A Nanobody Against a SUKH-1 Protein: Residue-by-Residue Variants at the Interface

The target is a SMI1/KNR4 family (SUKH-1) protein from Chitinophagaceae, and the sequence shown may be one domain of it. The binder is a nanobody, a single-domain antibody.

Target sequence: MDKLSQIEWEDKILLPQIYKDFYRRCSRSIPAGLVGTDLRNYYPDLNKGAIELLEDDGAEIFLDSNDFVFMMHQGYMFWYFKADGNPDPIVFGYHENRLEPDNMGCFSNFIKEFL

Starting nanobody, the first template: QVQLVESGGGLVQAGDSLRLSCAASGRTSSLKAMAWFRQAPGKEREFVAAIILPAGIAYYADSVRGRFTISKDNAKNTVNLRMNSLKSEDTAIYYCAASTELNGDGIRNEEFYDYWGQGTQVTVSS

Structure prediction before any mutation:
């Protein structure tokens, strides 16, 4: 079972094809804008880190079982989308002490800006 | 060619907050990163914070992490530095810088940045 299928099985989610393509692209080389940023390629469970940050901030944001954290930066930023069958989901970003997420637009547009 | 203009500096008391802005003009579509550096009297200029413009990924010096926040205003070609819980040690001239290169490893180095503003003074009194 490859790493993407293992994630879907363990987390009980279906990942959009556009995210799977991004994952495979990043396995070949990390885009320059993402150097220093944790990706699922090398950090298979980012949701735990995101939940810990939210708890440390006292944020009233709840990540449920469909929220998939795909990027985390140095413990103070993370990005997620809802894995609910949408083929091009909205990306939400969170920065420490913001106490609310920011809408970053759809995944296809989000990744295009740094690729 | 890109021009950077800082604003928002001033005199504040320790514990206060202040927001610096950096407005970019000219060929701004080529910019990939923007940063703040500062220089206190008698000291070398030091890195404060940077932001990767495509995704908004932020980097901070250890001395300001948790107190300062760098952000981009998407409606304008501006980058902001929100400085909370200011200390007398934050007193410095703050410089905005920008680069046409995208490199998270080099983002803390002055040599990475091609364009610089003239600076804005921040003075924090006790």

Structures and verdicts alike were computed, not measured: whether a swap strengthened, weakened or preserved binding is a model's judgement. Residues are numbered sequentially along each chain, not by an antibody scheme.

1. The first variant carried G104R/D105N, two neighbouring swaps in CDR3, the nanobody's third variable loop. It was far less likely to bind than the starting design, by the model, so the template stayed unchanged. In that template, G104 lay lightly against A32 and V35 of the target, and D105 touched V35. With R104 and N105 in place, the model found no dependable placement for the nanobody, so no new contacts can be read. A likely reason is size and charge: arginine is long and positively charged, and it replaced a residue with no side chain beside small, nonpolar target residues.

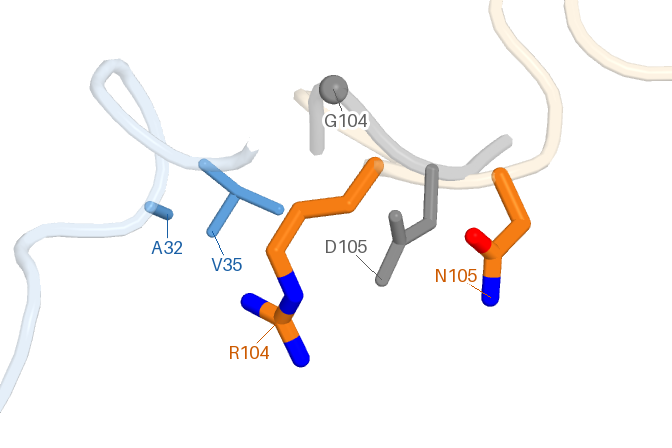
Close-up of G104R and D105N near target residues A32 and V35, with the old side chains in gray, the new ones in orange and the target's residues in blue. Each close-up shows one of several predicted models, with close polar atoms joined by dashes; the discussion ignores those that don't recur across predictions.

2. The next variant, P54A/A55G, trimmed two adjacent residues in CDR2, the second variable loop. It was superior to the template by the score, and both swaps were carried forward. Before the change, P54 packed against the target's E113 and F114, and A55 against F110 and F114, all in a helix. Afterwards A54 kept only E113, while G55 gave up its side-chain packing and formed a backbone hydrogen bond to W79, in a strand. The binder's I57 also gained packing on F114. Smaller side chains may have let the loop sit closer, though the two swaps were not tested separately.

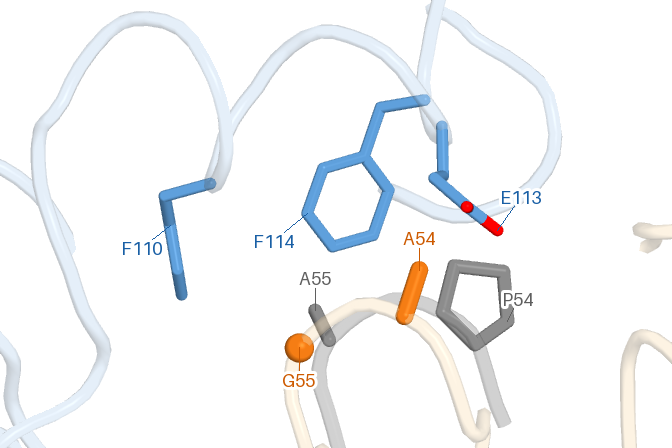
Close-up of P54A and A55G near target residues F110, E113 and F114.

3. G55A/L102P put alanine back at position 55 and placed a proline in CDR3. This variant came out behind in the prediction, and neither swap was kept. A55 retained the backbone bond to W79 and regained packing on F110 and F114, so on contacts alone that position seemed to gain. L102, however, had packed against the target's G33, and P102 only grazed A32 and G33. I52, in CDR2, also lost its packing on G33. The weaker hold around G33 is a plausible cause, but the pair leaves the blame undivided.

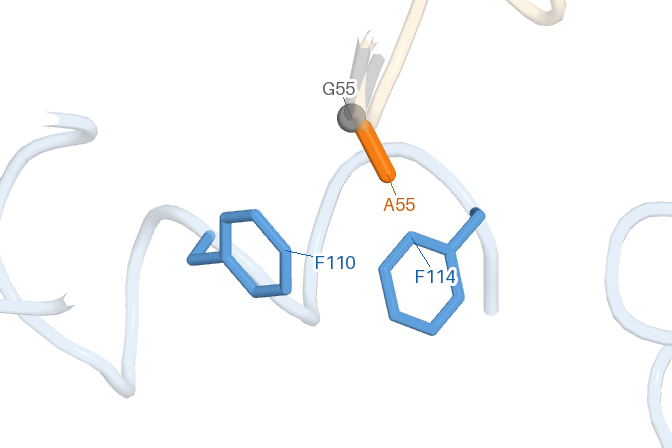
Close-up of G55A near target residues F110 and F114.

4. N103S/G104V changed two neighbours in CDR3. The modelled interaction was about as strong as the template's, so the template was retained. N103 had made only a light touch on A32, and S103 made no steady contact. G104 had shared a backbone-to-backbone hydrogen bond with A32; V104 lost it and rested lightly on A32 and V35. The side chain of the binder's Y59 also lost its hydrogen bond to the backbone of V35. The contacts do not show what made up for these losses.

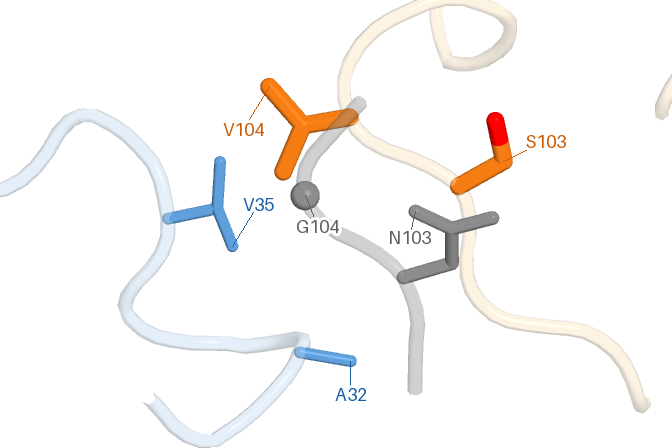
Close-up of N103S and G104V near target residues A32 and V35.

5. In G55S/D105E, a small polar residue replaced the CDR2 glycine, and the acid in CDR3 grew longer. The pair was inferior to the template by the score and was set aside. S55 packed on F114 but no longer made the backbone bond to W79 that G55 had supplied. E105 packed on V35, where D105 had only brushed it. The loss of the W79 bond is the clearest candidate for the decline, since both side chains otherwise gained contact.

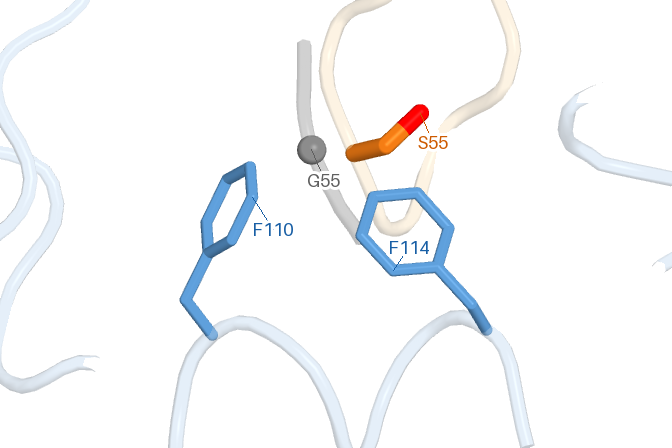
Close-up of G55S near target residues F110 and F114.

6. G55D/Y59Q put an acid at position 55 and exchanged a CDR2 tyrosine for glutamine. This variant was far less likely to bind, by the model, and the template stood. Y59 had packed on the target's H73 while its side chain bonded to the backbone of V35; G55 had held W79 through its own backbone. No trustworthy pose emerged for the variant, so the fate of these contacts is unknown. Chemically, a charged aspartate looks ill suited to a spot close to the aromatic F110 and F114, and glutamine lacks the ring that tyrosine set against H73.

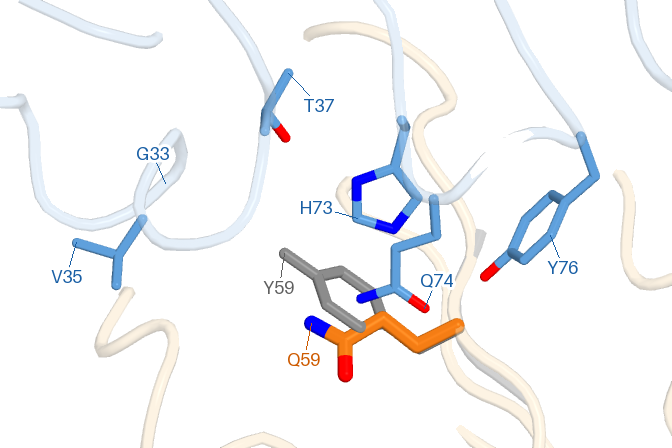
Close-up of Y59Q, with the variant laid onto the earlier design's pose, near target residues V35, H73 and Y76.

7. A58P/N103D introduced a proline in CDR2 and a negative charge in CDR3. The modelled interaction got weaker, and the template was left alone. The contacts offer little explanation: P58 kept the backbone hydrogen bonding to H73 and Y76 that A58 had made, and it added packing on Y76 and M77. D103 touched A32 as lightly as N103 had. Proline stiffens a chain, which may have carried a cost that the contact pattern does not reveal.

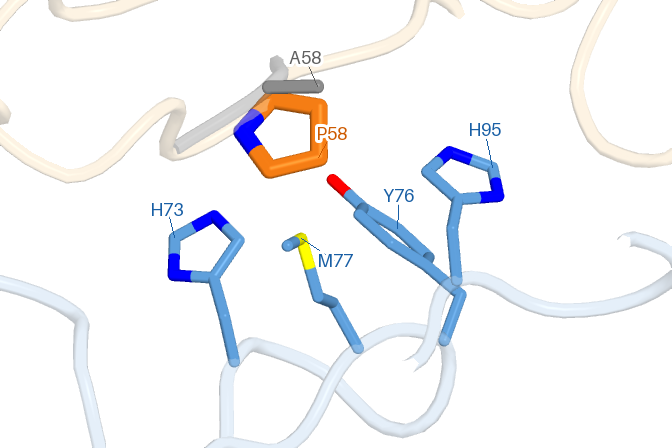
Close-up of A58P near target residues H73, Y76 and M77.

8. I57Y/Y59T altered two CDR2 residues that both faced the target's H73. The variant fell far behind the template in the prediction, and neither swap was adopted. I57 had packed against H73, W79 and F114, a largely aromatic patch, while Y59 had covered H73 and bonded to the backbone of V35. The model could not settle the altered nanobody on the target with any confidence. Size offers one reading: tyrosine is bulkier than the isoleucine it replaced, and threonine is too small to cover what the Y59 ring had covered.

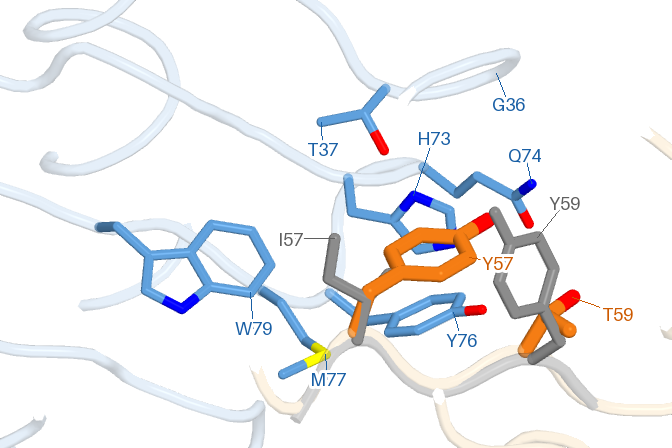
Close-up of I57Y and Y59T, with the variant laid onto the earlier design's pose, near target residues H73, Y76 and W79.

9. G56F/I57M placed two larger or longer side chains side by side in CDR2. By the score it was much inferior to the template, which therefore remained in place. Yet the contact list had grown. G56 had only skimmed M77, whereas F56 packed on M104; M57 held H73, W79 and F114 as I57 had, and added L34 and T37. Added contact did not mean better predicted binding here, and the contacts themselves do not say why.

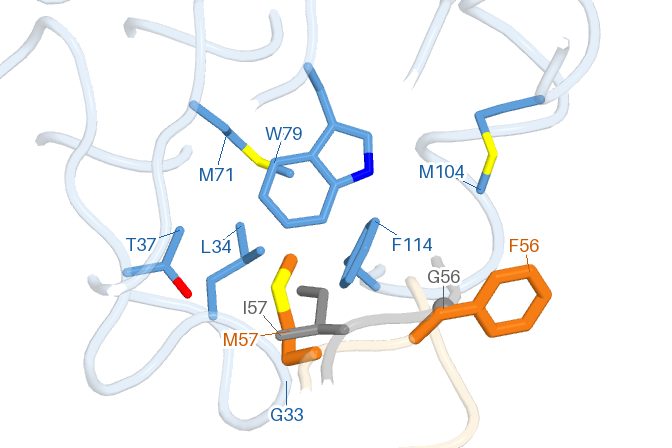
Close-up of G56F and I57M near target residues L34, T37, W79, M104 and F114.

10. Y59H/D105M paired a smaller ring in CDR2 with a nonpolar side chain in CDR3. The prediction was essentially level with the template, and the swaps were not carried forward. H59 gave up both the packing on H73 and the bond to the V35 backbone, leaving light touches on V35, H73 and Y76. M105, in contrast, packed on V35, which D105 had barely reached. A nonpolar contact gained at 105 may have offset what was lost at 59.

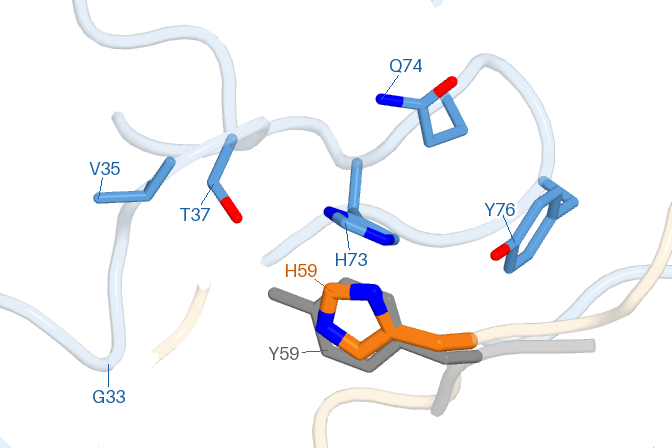
Close-up of Y59H near target residues V35, H73 and Y76.

11. G55S/L102E returned serine to position 55, this time with an acid at CDR3 position 102. The variant was much less likely to bind, according to the model, and the template was kept. G55 had supplied the backbone bond to W79, and L102 had packed on G33. No reliable pose was found with the two swaps present. Replacing a nonpolar leucine with a charged glutamate probably removed a favourable contact, although S55 could have contributed too.

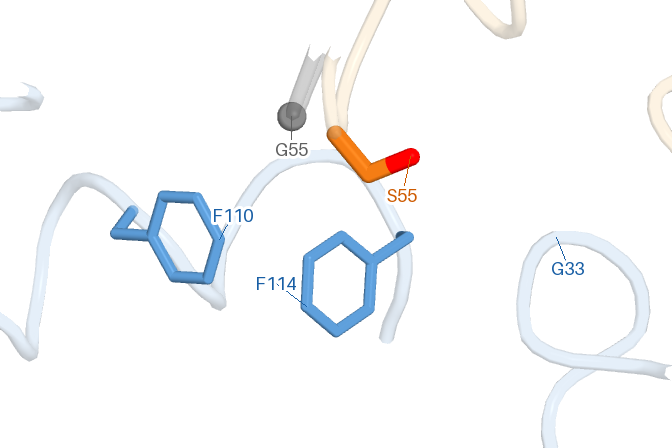
Close-up of G55S near target residues G33, F110 and F114.

12. L53W/N103D joined a large aromatic residue in CDR2 to the same CDR3 aspartate seen alongside A58P. This variant came out ahead in the prediction, and W53 and D103 entered the template. The visible changes were small. L53 had made no steady contact, and W53 just reached E113; D103 kept the faint touch on A32 that N103 had made. Y59 even lost its bond to the V35 backbone. The contacts therefore do not account for the gain, nor do they show which swap produced it.

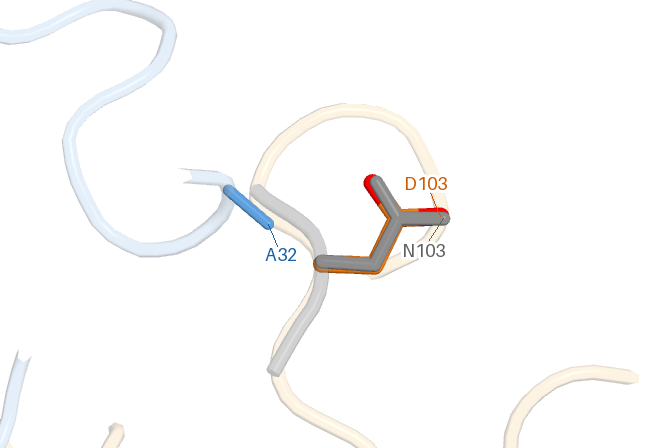
Close-up of N103D near target residue A32.

13. Y59F/G104Y removed a hydroxyl group in CDR2 and set a large aromatic side chain at CDR3 position 104. The modelled interaction became much weaker, and the template was unchanged. F59 packed on H73 just as Y59 had. Y104 packed on V35, G36 and H73 and formed hydrogen bonds to H73 and to the backbone of G36, but the backbone pairing of G104 with A32 disappeared, as did I52's packing on G33. Tyrosine's bulk may have disturbed the neighbouring fit, at a cost its new contacts did not repay.

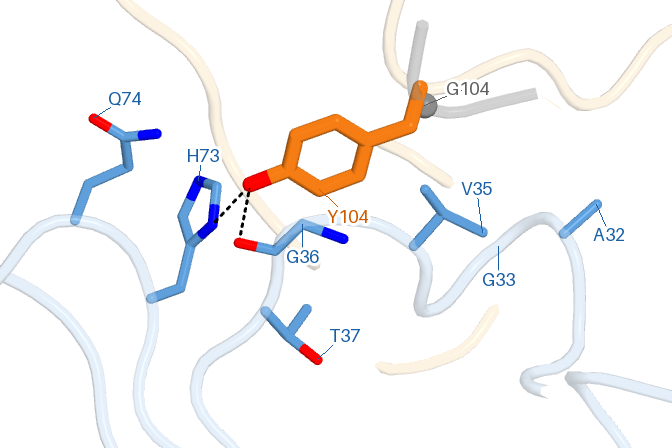
Close-up of G104Y near target residues A32, V35, G36 and H73.

14. I52L/R108Y reshaped a nonpolar side chain in CDR2 and replaced a CDR3 arginine with tyrosine. It was superior to the template by the score, and both swaps were carried forward. L52 packed on G33 just as I52 had. R108 had only grazed the target's Q74, in a loop, whereas Y108 formed a hydrogen bond to it. That new polar contact is the most visible candidate for the improvement, though L52 may have helped.

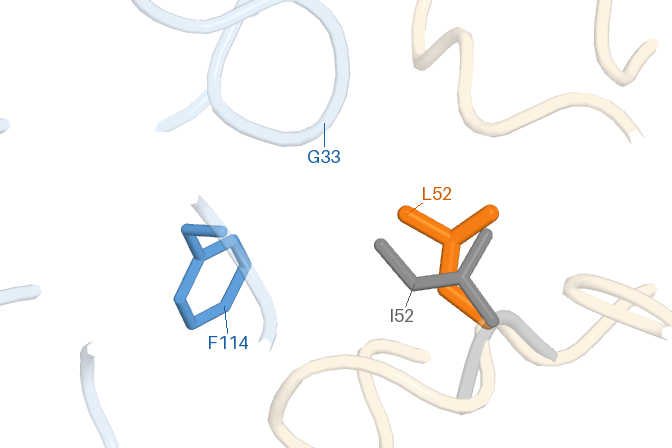
Close-up of I52L near target residues G33 and F114.

15. A54M/L102V lengthened a CDR2 side chain and shortened one in CDR3. This pair was less likely to bind than the template, by the model, and was dropped. M54 kept A54's packing on E113 and F114 and added G33. V102 moved the other way, from L102's packing on G33 to slight touches on A32 and G33. Valine is shorter than leucine, so the lost reach at 102 may have outweighed the extra contact at 54.

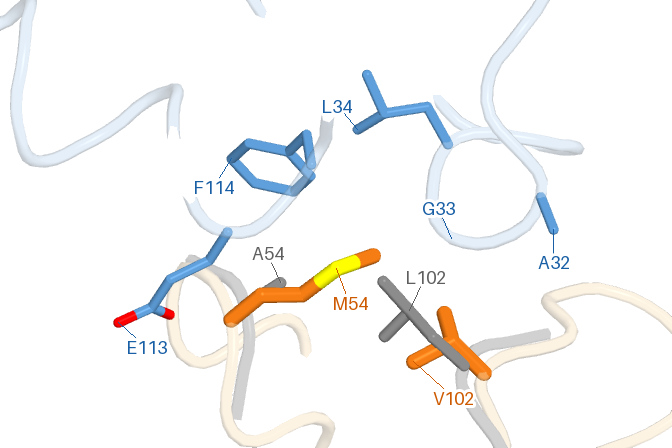
Close-up of A54M and L102V near target residues A32, G33, E113 and F114.

16. L52D/D103R exchanged a nonpolar residue for an acid in CDR2 and reversed a charge in CDR3. The variant was far inferior by the score, and the template held. L52 had packed on G33, while D103 had only touched A32. The model gave no dependable pose for the result. Aspartate is shorter than leucine and charged, so it was probably a poor substitute beside G33; the effect of R103 cannot be separated from it.

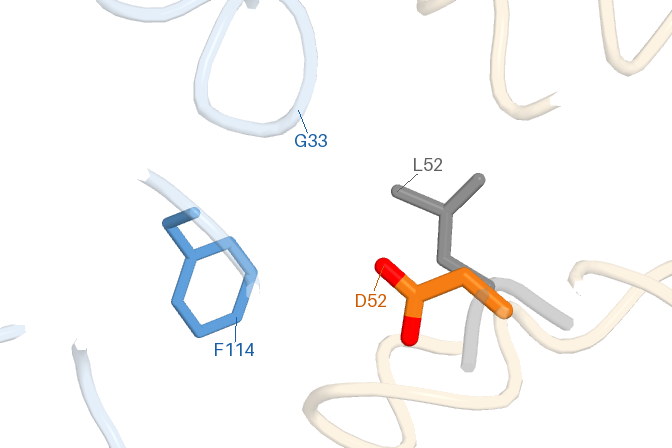
Close-up of L52D near target residues G33 and F114.

The best design overall was therefore the template from variant 14, which carried I52L, L53W, P54A, A55G, N103D and R108Y. It was predicted to bind far better than the starting nanobody.

Best design: QVQLVESGGGLVQAGDSLRLSCAASGRTSSLKAMAWFRQAPGKEREFVAAILWAGGIAYYADSVRGRFTISKDNAKNTVNLRMNSLKSEDTAIYYCAASTELDGDGIYNEEFYDYWGQGTQVTVSS

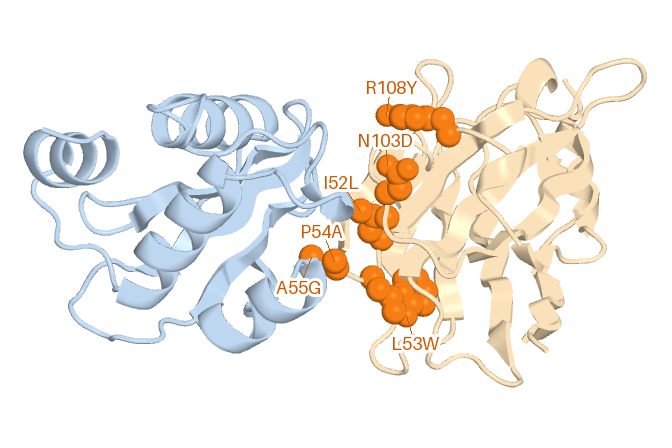
The whole final complex, with the target in pale blue, the nanobody in pale orange and the side chains that differ from the start shown as orange spheres.

What this target wants from a binder

The predictions favor a CDR2 that lies close against the target, with CDR3 adding support at its edge. Position 52 suits a nonpolar side chain against G33, and leucine was in the best design; aspartate appeared in a much weaker pair. At 54, small alanine served well beside E113 and F114. Glycine was the best choice seen at 55, where its backbone bonds to W79: alanine, serine and aspartate all came in weaker variants, always with a partner swap. Isoleucine at 57 suits the patch formed by H73, W79 and F114, and neither tyrosine nor methionine improved on it in the pairs tried. Alanine at 58 keeps its backbone bonds to H73 and Y76 without the possible cost of proline.

At 59, an aromatic ring over H73 is a sensible default, though histidine was tolerated alongside D105M. In CDR3, leucine at 102 is favored against G33, since proline, glutamate and valine all came in weaker pairs. Position 104 seems to want something small: glycine, or perhaps valine, but not arginine or tyrosine. Tyrosine at 108 can reach Q74. Two framework residues were never varied and are best kept: Y60, which contacts Y76 and H95, and R65, whose positive charge pairs with E96.

The main things to avoid are acids at the nonpolar or tightly fitted positions 52, 55 and 102, and bulk at 104. More contact is not a goal in itself, as several variants gained contacts and were still predicted to bind less well. Because every variant combined two swaps, these preferences are best read as leads to test one at a time.